Minibinder variants against a Halapricum twin-arginine translocation signal domain-containing protein

The target was a twin-arginine translocation signal domain-containing protein from Halapricum.

Target sequence: MRRRRFLTGAATGAVVGTAGCIGGEVILTKDEMVPVPPEDGRIFELPSDGDEIEYIARDDRPFSVYVFGSDSALEAYKMYIDEDEETPDDRPSGVDSLSKRTVMLRGSPDELHEASTENKGREPLNVDGTGYLVLDNSNYESDPSANDERLTVQLTLKVVSSTLPI

Starting minibinder: PESIDEVLDRAIEILQRFRREGDSEYSDYFPLFILKFLRENYGSPDFEYEILKQSPERRRALRRVLEELEQ

Modelled complex:
Amino acid sequence: MRRRRFLTGAATGAVVGTAGCIGGEVILTKDEMVPVPPEDGRIFELPSDGDEIEYIARDDRPFSVYVFGSDSALEAYKMYIDEDEETPDDRPSGVDSLSKRTVMLRGSPDELHEASTENKGREPLNVDGTGYLVLDNSNYESDPSANDERLTVQLTLKVVSSTLPI
Amino acid sequence: PESIDEVLDRAIEILQRFRREGDSEYSDYFPLFILKFLRENYGSPDFEYEILKQSPERRRALRRVLEELEQ
Repeated sequence: MRRRRFLTGAATGAVVGTAGCIGGEVILTKDEMVPVPPEDGRIFELPSDGDEIEYIARDDRPFSVYVFGSDSALEAYKMYIDEDEETPDDRPSGVDSLSKRTVMLRGSPDELHEASTENKGREPLNVDGTGYLVLDNSNYESDPSANDERLTVQLTLKVVSSTLPI
Repeated sequence: PESIDEVLDRAIEILQRFRREGDSEYSDYFPLFILKFLRENYGSPDFEYEILKQSPERRRALRRVLEELEQ
């Protein structure tokens, strides 16, 4: 019956409005200046119930940000940067959309280097279980000409959990 | 004597406290300037000269962090 579709259409409009009112909940916020020694990485655990992530990381030197989606990937990273003899030949890549080398901000007064989520906005985290954000001052997947100086990364990080309407 | 890395670690704690207290002077990427300045100039014979080359706003922010470092 086509008339039942019209009544369903009206109910659909109300459901859309309800979904728009609730939104996601921020479950992790970091706003820190993070020292990272040469050939080292600073690791931040991302909550397992996180669905979206937003980050901005800046320093006056170039560096890399990785997001690892498993404990085994993080352990392989740690083994590599510690120069462990049992380091796997195959180094796990970070999540492609979230793992980035910094770029220089043209026209910035202090020539800052930045990595961020797309348009400094929220992106899908797309990690099953616990994820890890790493501020990397090593040569894990970057140019071996990496600096021998300490970073102090200014990090803004948010993780958002989806909230279902009741 | 205190190493530069130890000075920078103390400066980081001071700057993070100022930011948590809602001090707008330290809310943007201004703390990165302060840490870079200390890394390049702290303990140098030219330290006070390099401070004087900075804008009044930057000098004031640097001096405030330096006062806290002396405590």

Every structure and outcome here reflects how a predictive model saw the interface, and none was measured in a lab.

1. D9S was a predicted loss for binding. Binder Asp9, on helix 1, had formed a salt bridge with Arg150 in a target loop, and the serine variant could not be placed reliably on the target. A short, neutral side chain probably could not stand in for that charge pair. The starting design remained the running best.

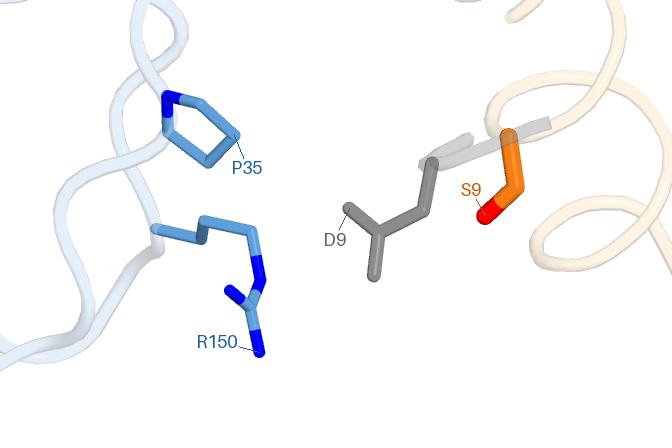
D9S near target Pro35 and Arg150, with the old side chain in gray, the new one in orange and target residues in blue. In every panel, a dashed line is a polar contact in that particular model; a bond that most other predictions lack is treated as absent in the text.

2. This step tried Y29D/L32V; binding to the target dropped, per the model. On binder helix 2, Tyr29 and Leu32 had both rested against target Arg58 and Leu112, with Leu32 also reaching Gln154. Both replacements removed nonpolar surface, which may explain why no dependable pose emerged, but their shares could not be separated. Neither was kept.

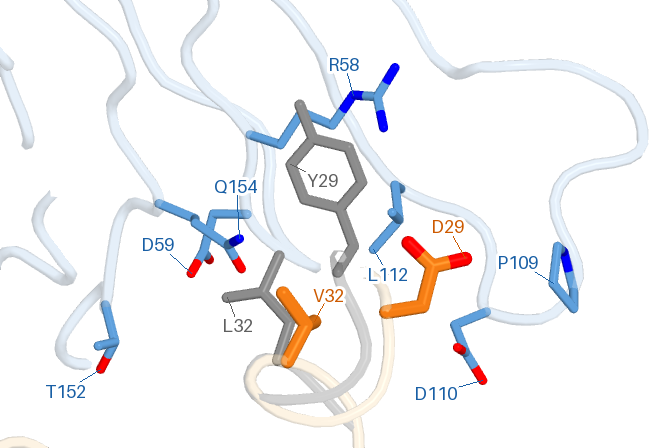
Y29D/L32V laid onto the earlier design's pose, near target Arg58, Leu112 and Gln154.

3. The L8K replacement compromised predicted affinity for the target and was dropped. Binder Leu8, on helix 1, had only grazed target Arg150, so lost contact explained little. The variant's placement was uncertain; lysine may have been repelled by the arginine or disturbed the binder's own packing.

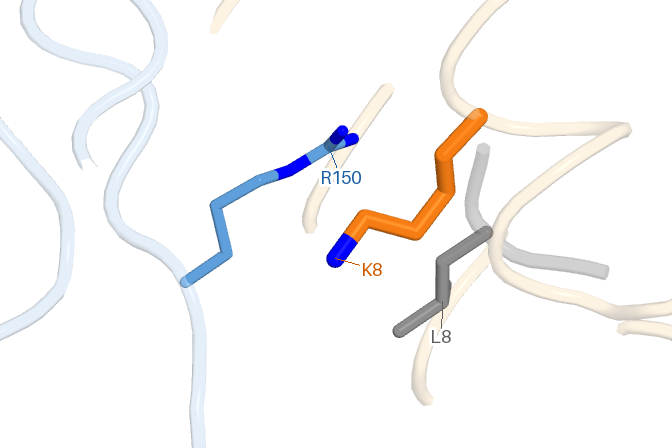
L8K beside target Arg150.

4. I12R, applied to this binder, yielded a looser predicted complex and was not kept. Ile12 on helix 1 had lain against target Met33 and Thr152, both in strands. The arginine variant had no well-defined pose, plausibly because a long, charged side chain suited this largely nonpolar patch poorly.

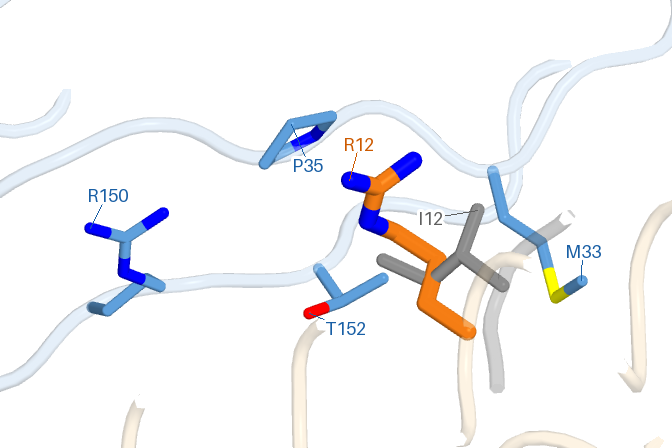
I12R with target Met33, Pro35, Arg150 and Thr152.

5. Given L15Y/F33Y, the binder was expected to bind the target far worse. Its Leu15 on helix 1 had touched target Met33, while its Phe33 on helix 2 had only brushed target Asp110. No convincing complex was found. The added bulk and hydroxyl groups may have disrupted packing within the binder, though neither replacement could be blamed alone. Both were discarded.

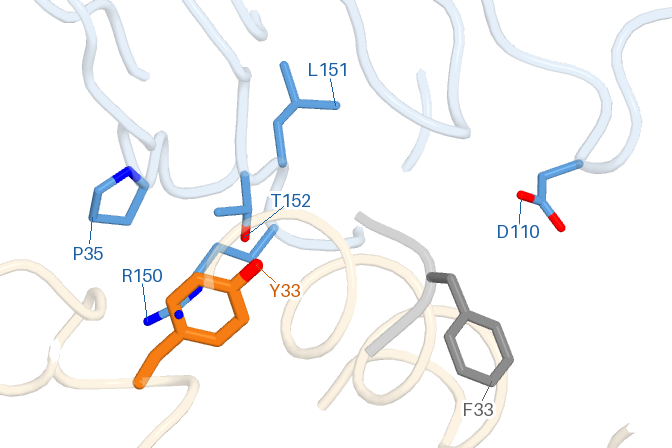
F33Y, from the double variant overlaid on the earlier pose, with target residues including Asp110, Arg150 and Thr152.

6. With R58I, the modelled complex seemed more loosely bound. The binder's Arg58, on helix 4, had made a salt bridge with Asp110 in a target loop. Isoleucine offered that carboxylate no partner, a likely reason the variant could not be positioned with confidence. The arginine stayed.

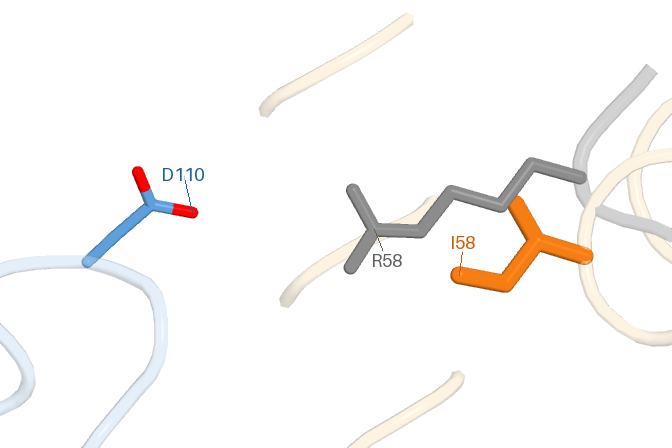
Binder replacement R58I beside target Asp110.

7. As the model saw it, D9W/R58D was a large loss for binding. The pair removed two salt bridges, from binder Asp9 to target Arg150 and from binder Arg58 to target Asp110, and left the pose unresolved. The new aspartate may also have repelled Asp110. The result agreed with steps 1 and 6, and the running best was unchanged.

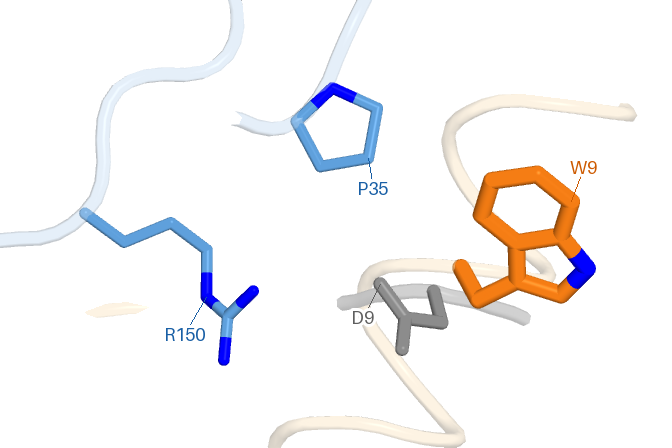
D9W with target Pro35 and Arg150.

8. L32H was tried next; computed binding fell sharply, and leucine was retained. Binder Leu32 had nestled among target Arg58, Leu112 and Gln154, whereas the histidine variant had no reliable placement. A flat, polar ring was probably a poor match for the target leucine and the aliphatic stems of the other two residues.

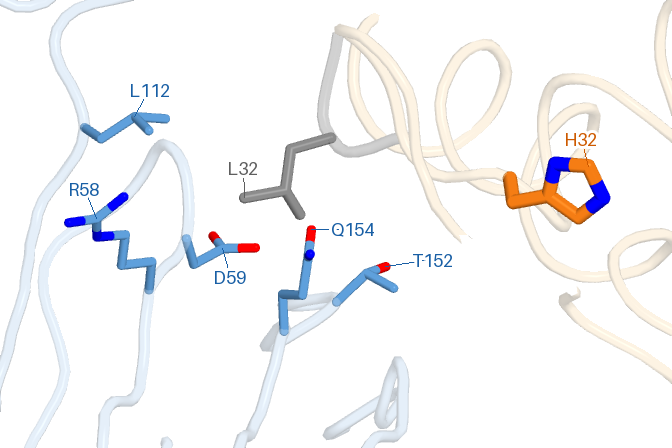
L32H superimposed on the earlier pose, among target Arg58, Asp59, Leu112, Thr152 and Gln154.

9. The L35T replacement severely compromised predicted affinity, so the starting design stood. Binder Leu35, on helix 2, had leaned on target Thr152. The shorter, more polar threonine may have supplied too little packing in this particular sequence, but without a trustworthy pose the cause remained open.

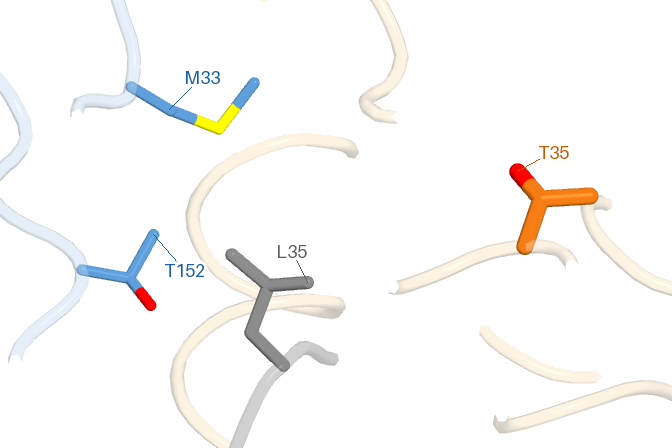
L35T laid onto the earlier pose, next to target Met33 and Thr152.

10. L32K, applied to the starting design, yielded a much looser binder in the prediction and was set aside. No credible pose replaced the one in which binder Leu32 met target Arg58, Leu112 and Gln154. A positive charge near that arginine could have hurt, but the similar result with histidine suggested a broader need for leucine's nonpolar shape.

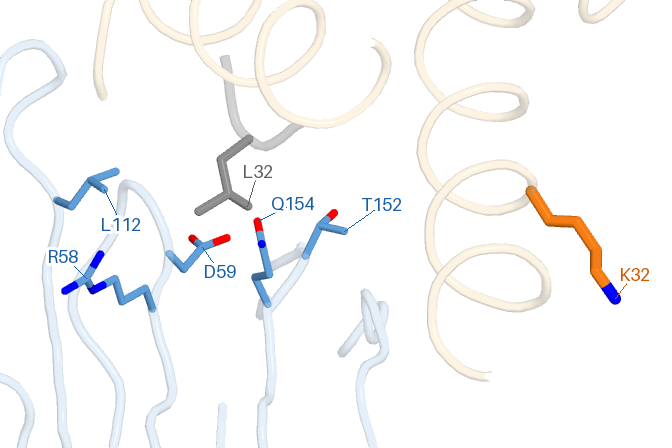
L32K overlaid on the earlier pose, with target Arg58, Asp59, Leu112 and Gln154.

11. Given Q16N, the binder was expected to bind the target better. Its Gln16, on helix 1, had contacted target Met33 and hydrogen-bonded to that residue's backbone. Asn16 kept both interactions and also lay against target Glu32. Elsewhere, binder Leu32 gained contact with target Met33 and Asp59, while binder Leu15 lost its contact with Met33. An amide shorter by one methylene may have let the binder sit more snugly against the strand. This variant became the running best.

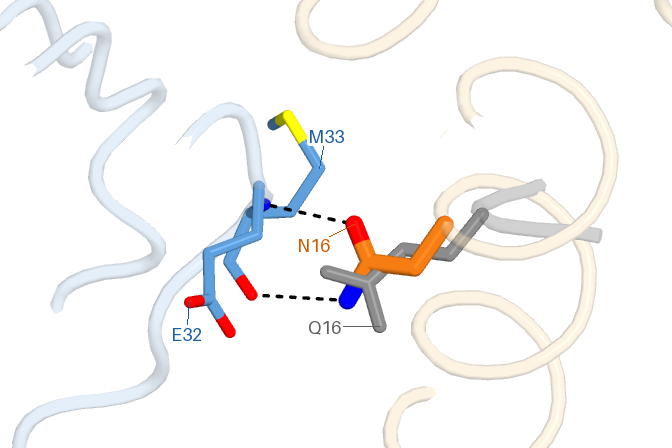
Q16N beside target Glu32 and Met33.

12. With N16E/L35V, the predicted complex seemed more loosely bound. Binder Glu16 kept the backbone hydrogen bond to target Met33 and the contact with Glu32, but no longer packed against Met33. Binder Val35 touched target Met33 as well as Thr152. Binder Lys36 gained a hydrogen bond to the backbone of target Asp110, yet binder Ile12 parted from Met33 and Pro35, and binder Leu32 from Met33. Thinner packing and an acid placed beside Glu32 were both plausible causes. Neither replacement was carried forward.

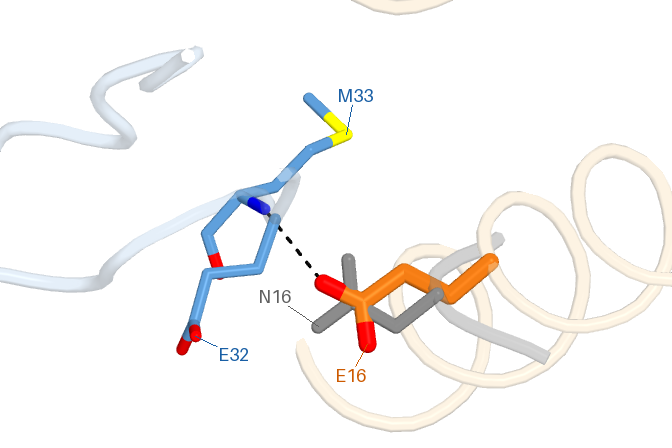
N16E with target Glu32 and Met33.

13. I12W was a heavy loss for predicted binding and was not adopted. In the running best, binder Ile12 fitted against target Met33, Pro35 and Thr152; with tryptophan, the model could not settle on a pose. Taken with step 4, this suggested that the site needed a compact side chain and that hydrophobicity alone was not enough.

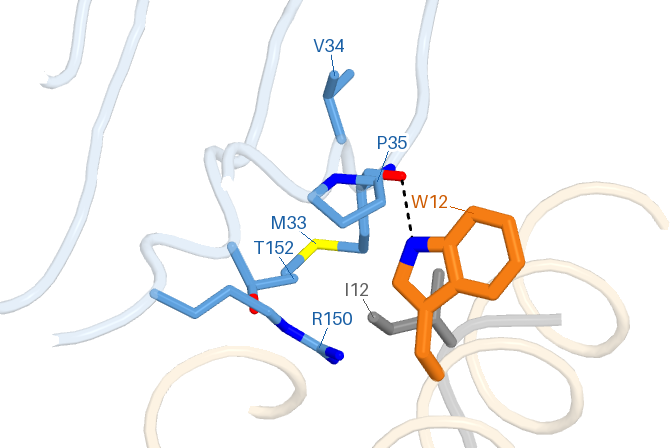
I12W among target Met33, Val34, Pro35, Arg150 and Thr152.

14. This step tried R39L; binding dropped, per the model. Binder Arg39, on helix 2, had formed a salt bridge with target Asp60, despite lying near the like charge of target Arg61. Leu39 made no lasting contact with the target. A new contact between binder Arg19 and target Gln154 apparently did not make up for the lost charge pair, and Arg39 was kept.

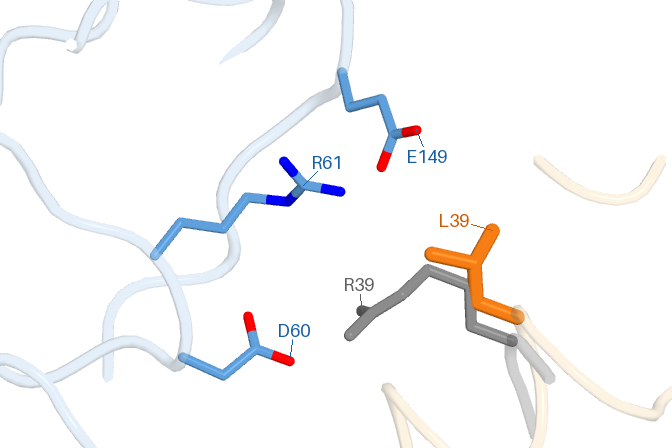
R39L near target Asp60, Arg61 and Glu149.

15. The F30M/P31N replacements greatly boosted predicted affinity, and both entered the running best. On binder helix 2, Pro31 had rested on target Met33, whereas Asn31 hydrogen-bonded to target Gln154. Position 30 made no consistent target contact as either residue. Nearby, binder Asp28 gained a salt bridge with target Arg58 and traded its backbone hydrogen bond to Gln154 for packing against it. Binder Leu35 picked up Met33, and binder Leu32 lost Gln154. The new polar contacts offered a likely explanation, perhaps helped by removing proline's constraint on the backbone, but an indirect contribution from Met30 could not be excluded.

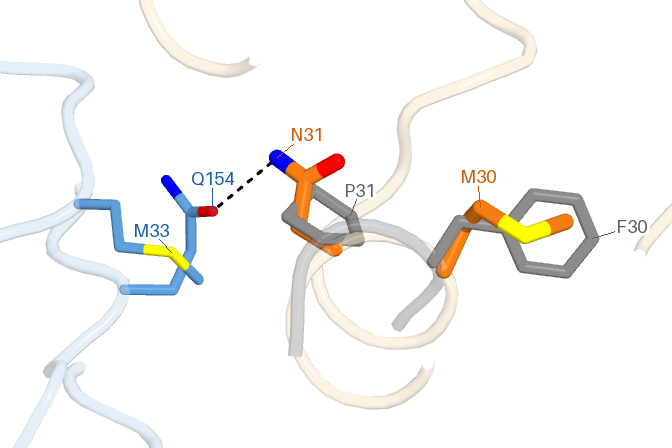
F30M/P31N with target Met33 and Gln154.

16. Y29D/R39N, applied to the new running best, yielded a far looser computed complex. Binder Tyr29 had covered target Arg58 and Leu112, and binder Arg39 had paired with target Asp60. The variant could not be placed reliably, probably because helix 2 lost an aromatic contact and a salt bridge at once. The two effects were not separated, and neither replacement was kept.

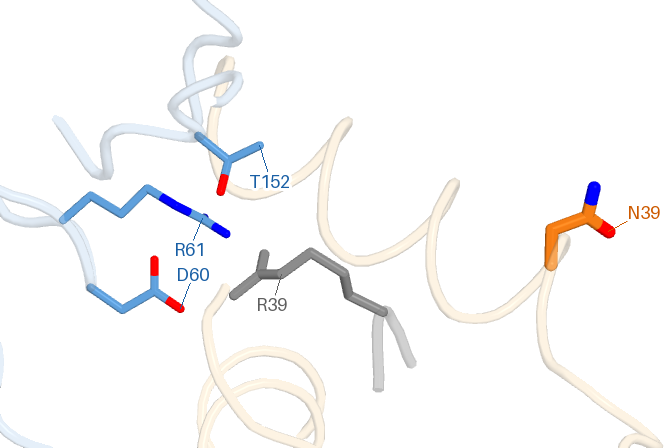
R39N, from the double variant laid onto the earlier pose, near target Asp60, Arg61 and Thr152.

17. Given L32V, the binder was predicted to bind far worse. Its Leu32 had spanned target Met33, Arg58, Asp59 and Leu112, while Val32 reached only Asp60 and Leu112. Valine is nonpolar but shorter and branched closer to the backbone, so reach and shape appeared to matter here as well as hydrophobicity. Leucine stayed.

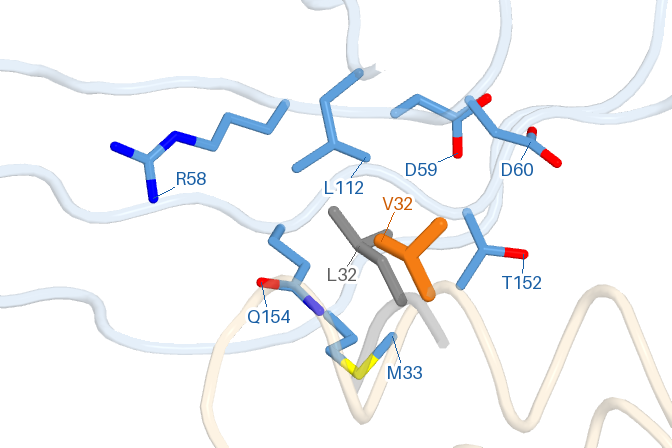
L32V with target residues including Met33, Arg58, Asp59, Asp60 and Leu112.

18. With D5S, the modelled complex seemed about as tightly bound as before. Binder Asp5, on helix 1, only skimmed target Arg150 in the running best, and Ser5 made no persistent target contact. There was apparently little to lose at this position, and the running best kept its aspartate.

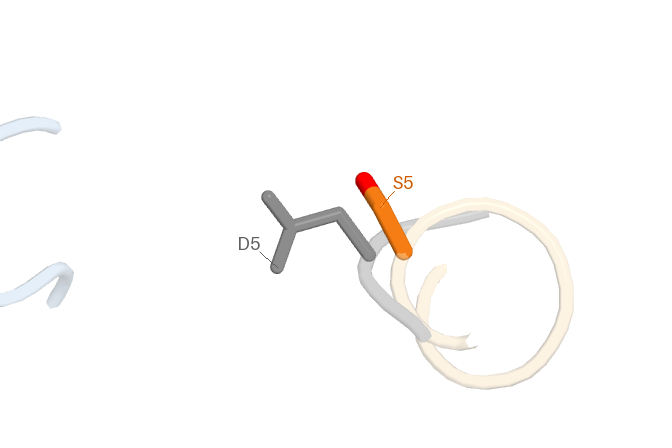
D5S on the binder, with no target residue close enough to be drawn.

19. L35T was, in the model's view, a gain for binding and was carried forward. Binder Thr35 preserved leucine's contacts with target Met33 and Thr152 and added a hydrogen bond to Thr152. Binder Asp5 now lay against target Arg150 and formed a salt bridge with it, and binder Leu32 regained target Gln154. The same replacement had been a large predicted loss in step 9, before Q16N and F30M/P31N were present. Those changes may have seated helix 2 so that the threonine hydroxyl could find a partner.

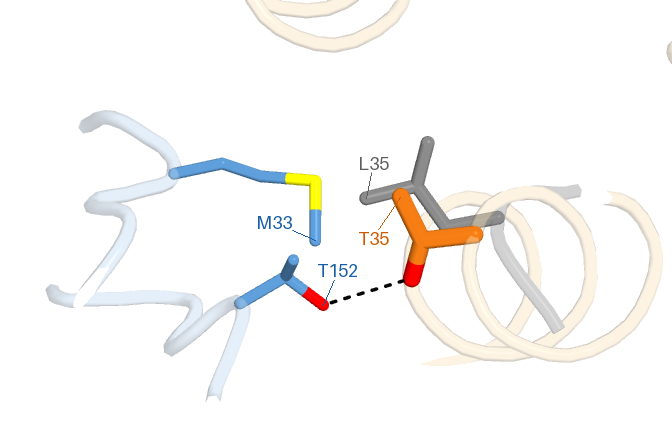
L35T beside target Met33 and Thr152.

The best design overall carried Q16N/F30M/P31N/L35T. It was predicted to bind far better than the start, and its interface was modelled with confidence.

Final sequence: PESIDEVLDRAIEILNRFRREGDSEYSDYMNLFITKFLRENYGSPDFEYEILKQSPERRRALRRVLEELEQ

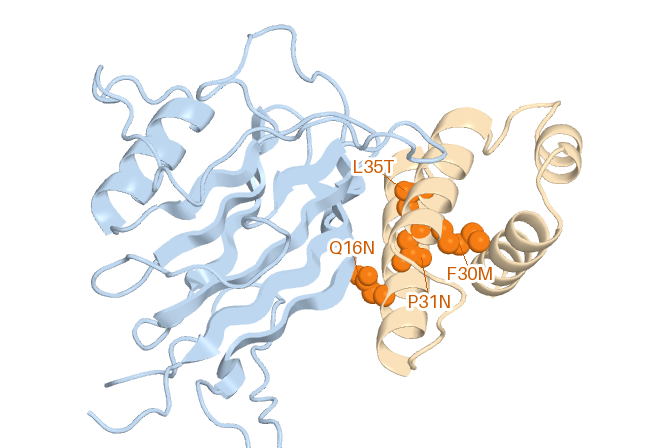
The whole final complex, with the target in pale blue, the binder in pale orange and the side chains that differ from the start as orange spheres.

The predictions favored closely fitted nonpolar side chains at the center of the interface. Binder Ile12 covered target Met33, Pro35 and Thr152, while binder Leu32 reached from target Met33 to Arg58 and Leu112. Binder Tyr29 shared the latter patch, although it was only ever replaced alongside another residue.

Along the target's strands, they favored short, neutral hydrogen-bonding groups on the binder: Asn16 to the Met33 backbone, Asn31 (introduced together with Met30) to Gln154, and Thr35 to Thr152. Around these they favored complementary charges, with binder Asp9, Arg39 and Arg58 facing target Arg150, Asp60 and Asp110, respectively. Binder Arg19 and Asp28 also paired with target Asp31 and Arg58 but were never varied, and binder Asp5 was dispensable when tested.

The changes to avoid, by these predictions, were large or charged residues at binder position 12, polar or shorter ones at 32, lysine at 8, tyrosines at 15 and 33 together, and loss of the charges at 9, 39 or 58. Threonine at 35 was favored only once the replacements at 16, 30 and 31 were in place.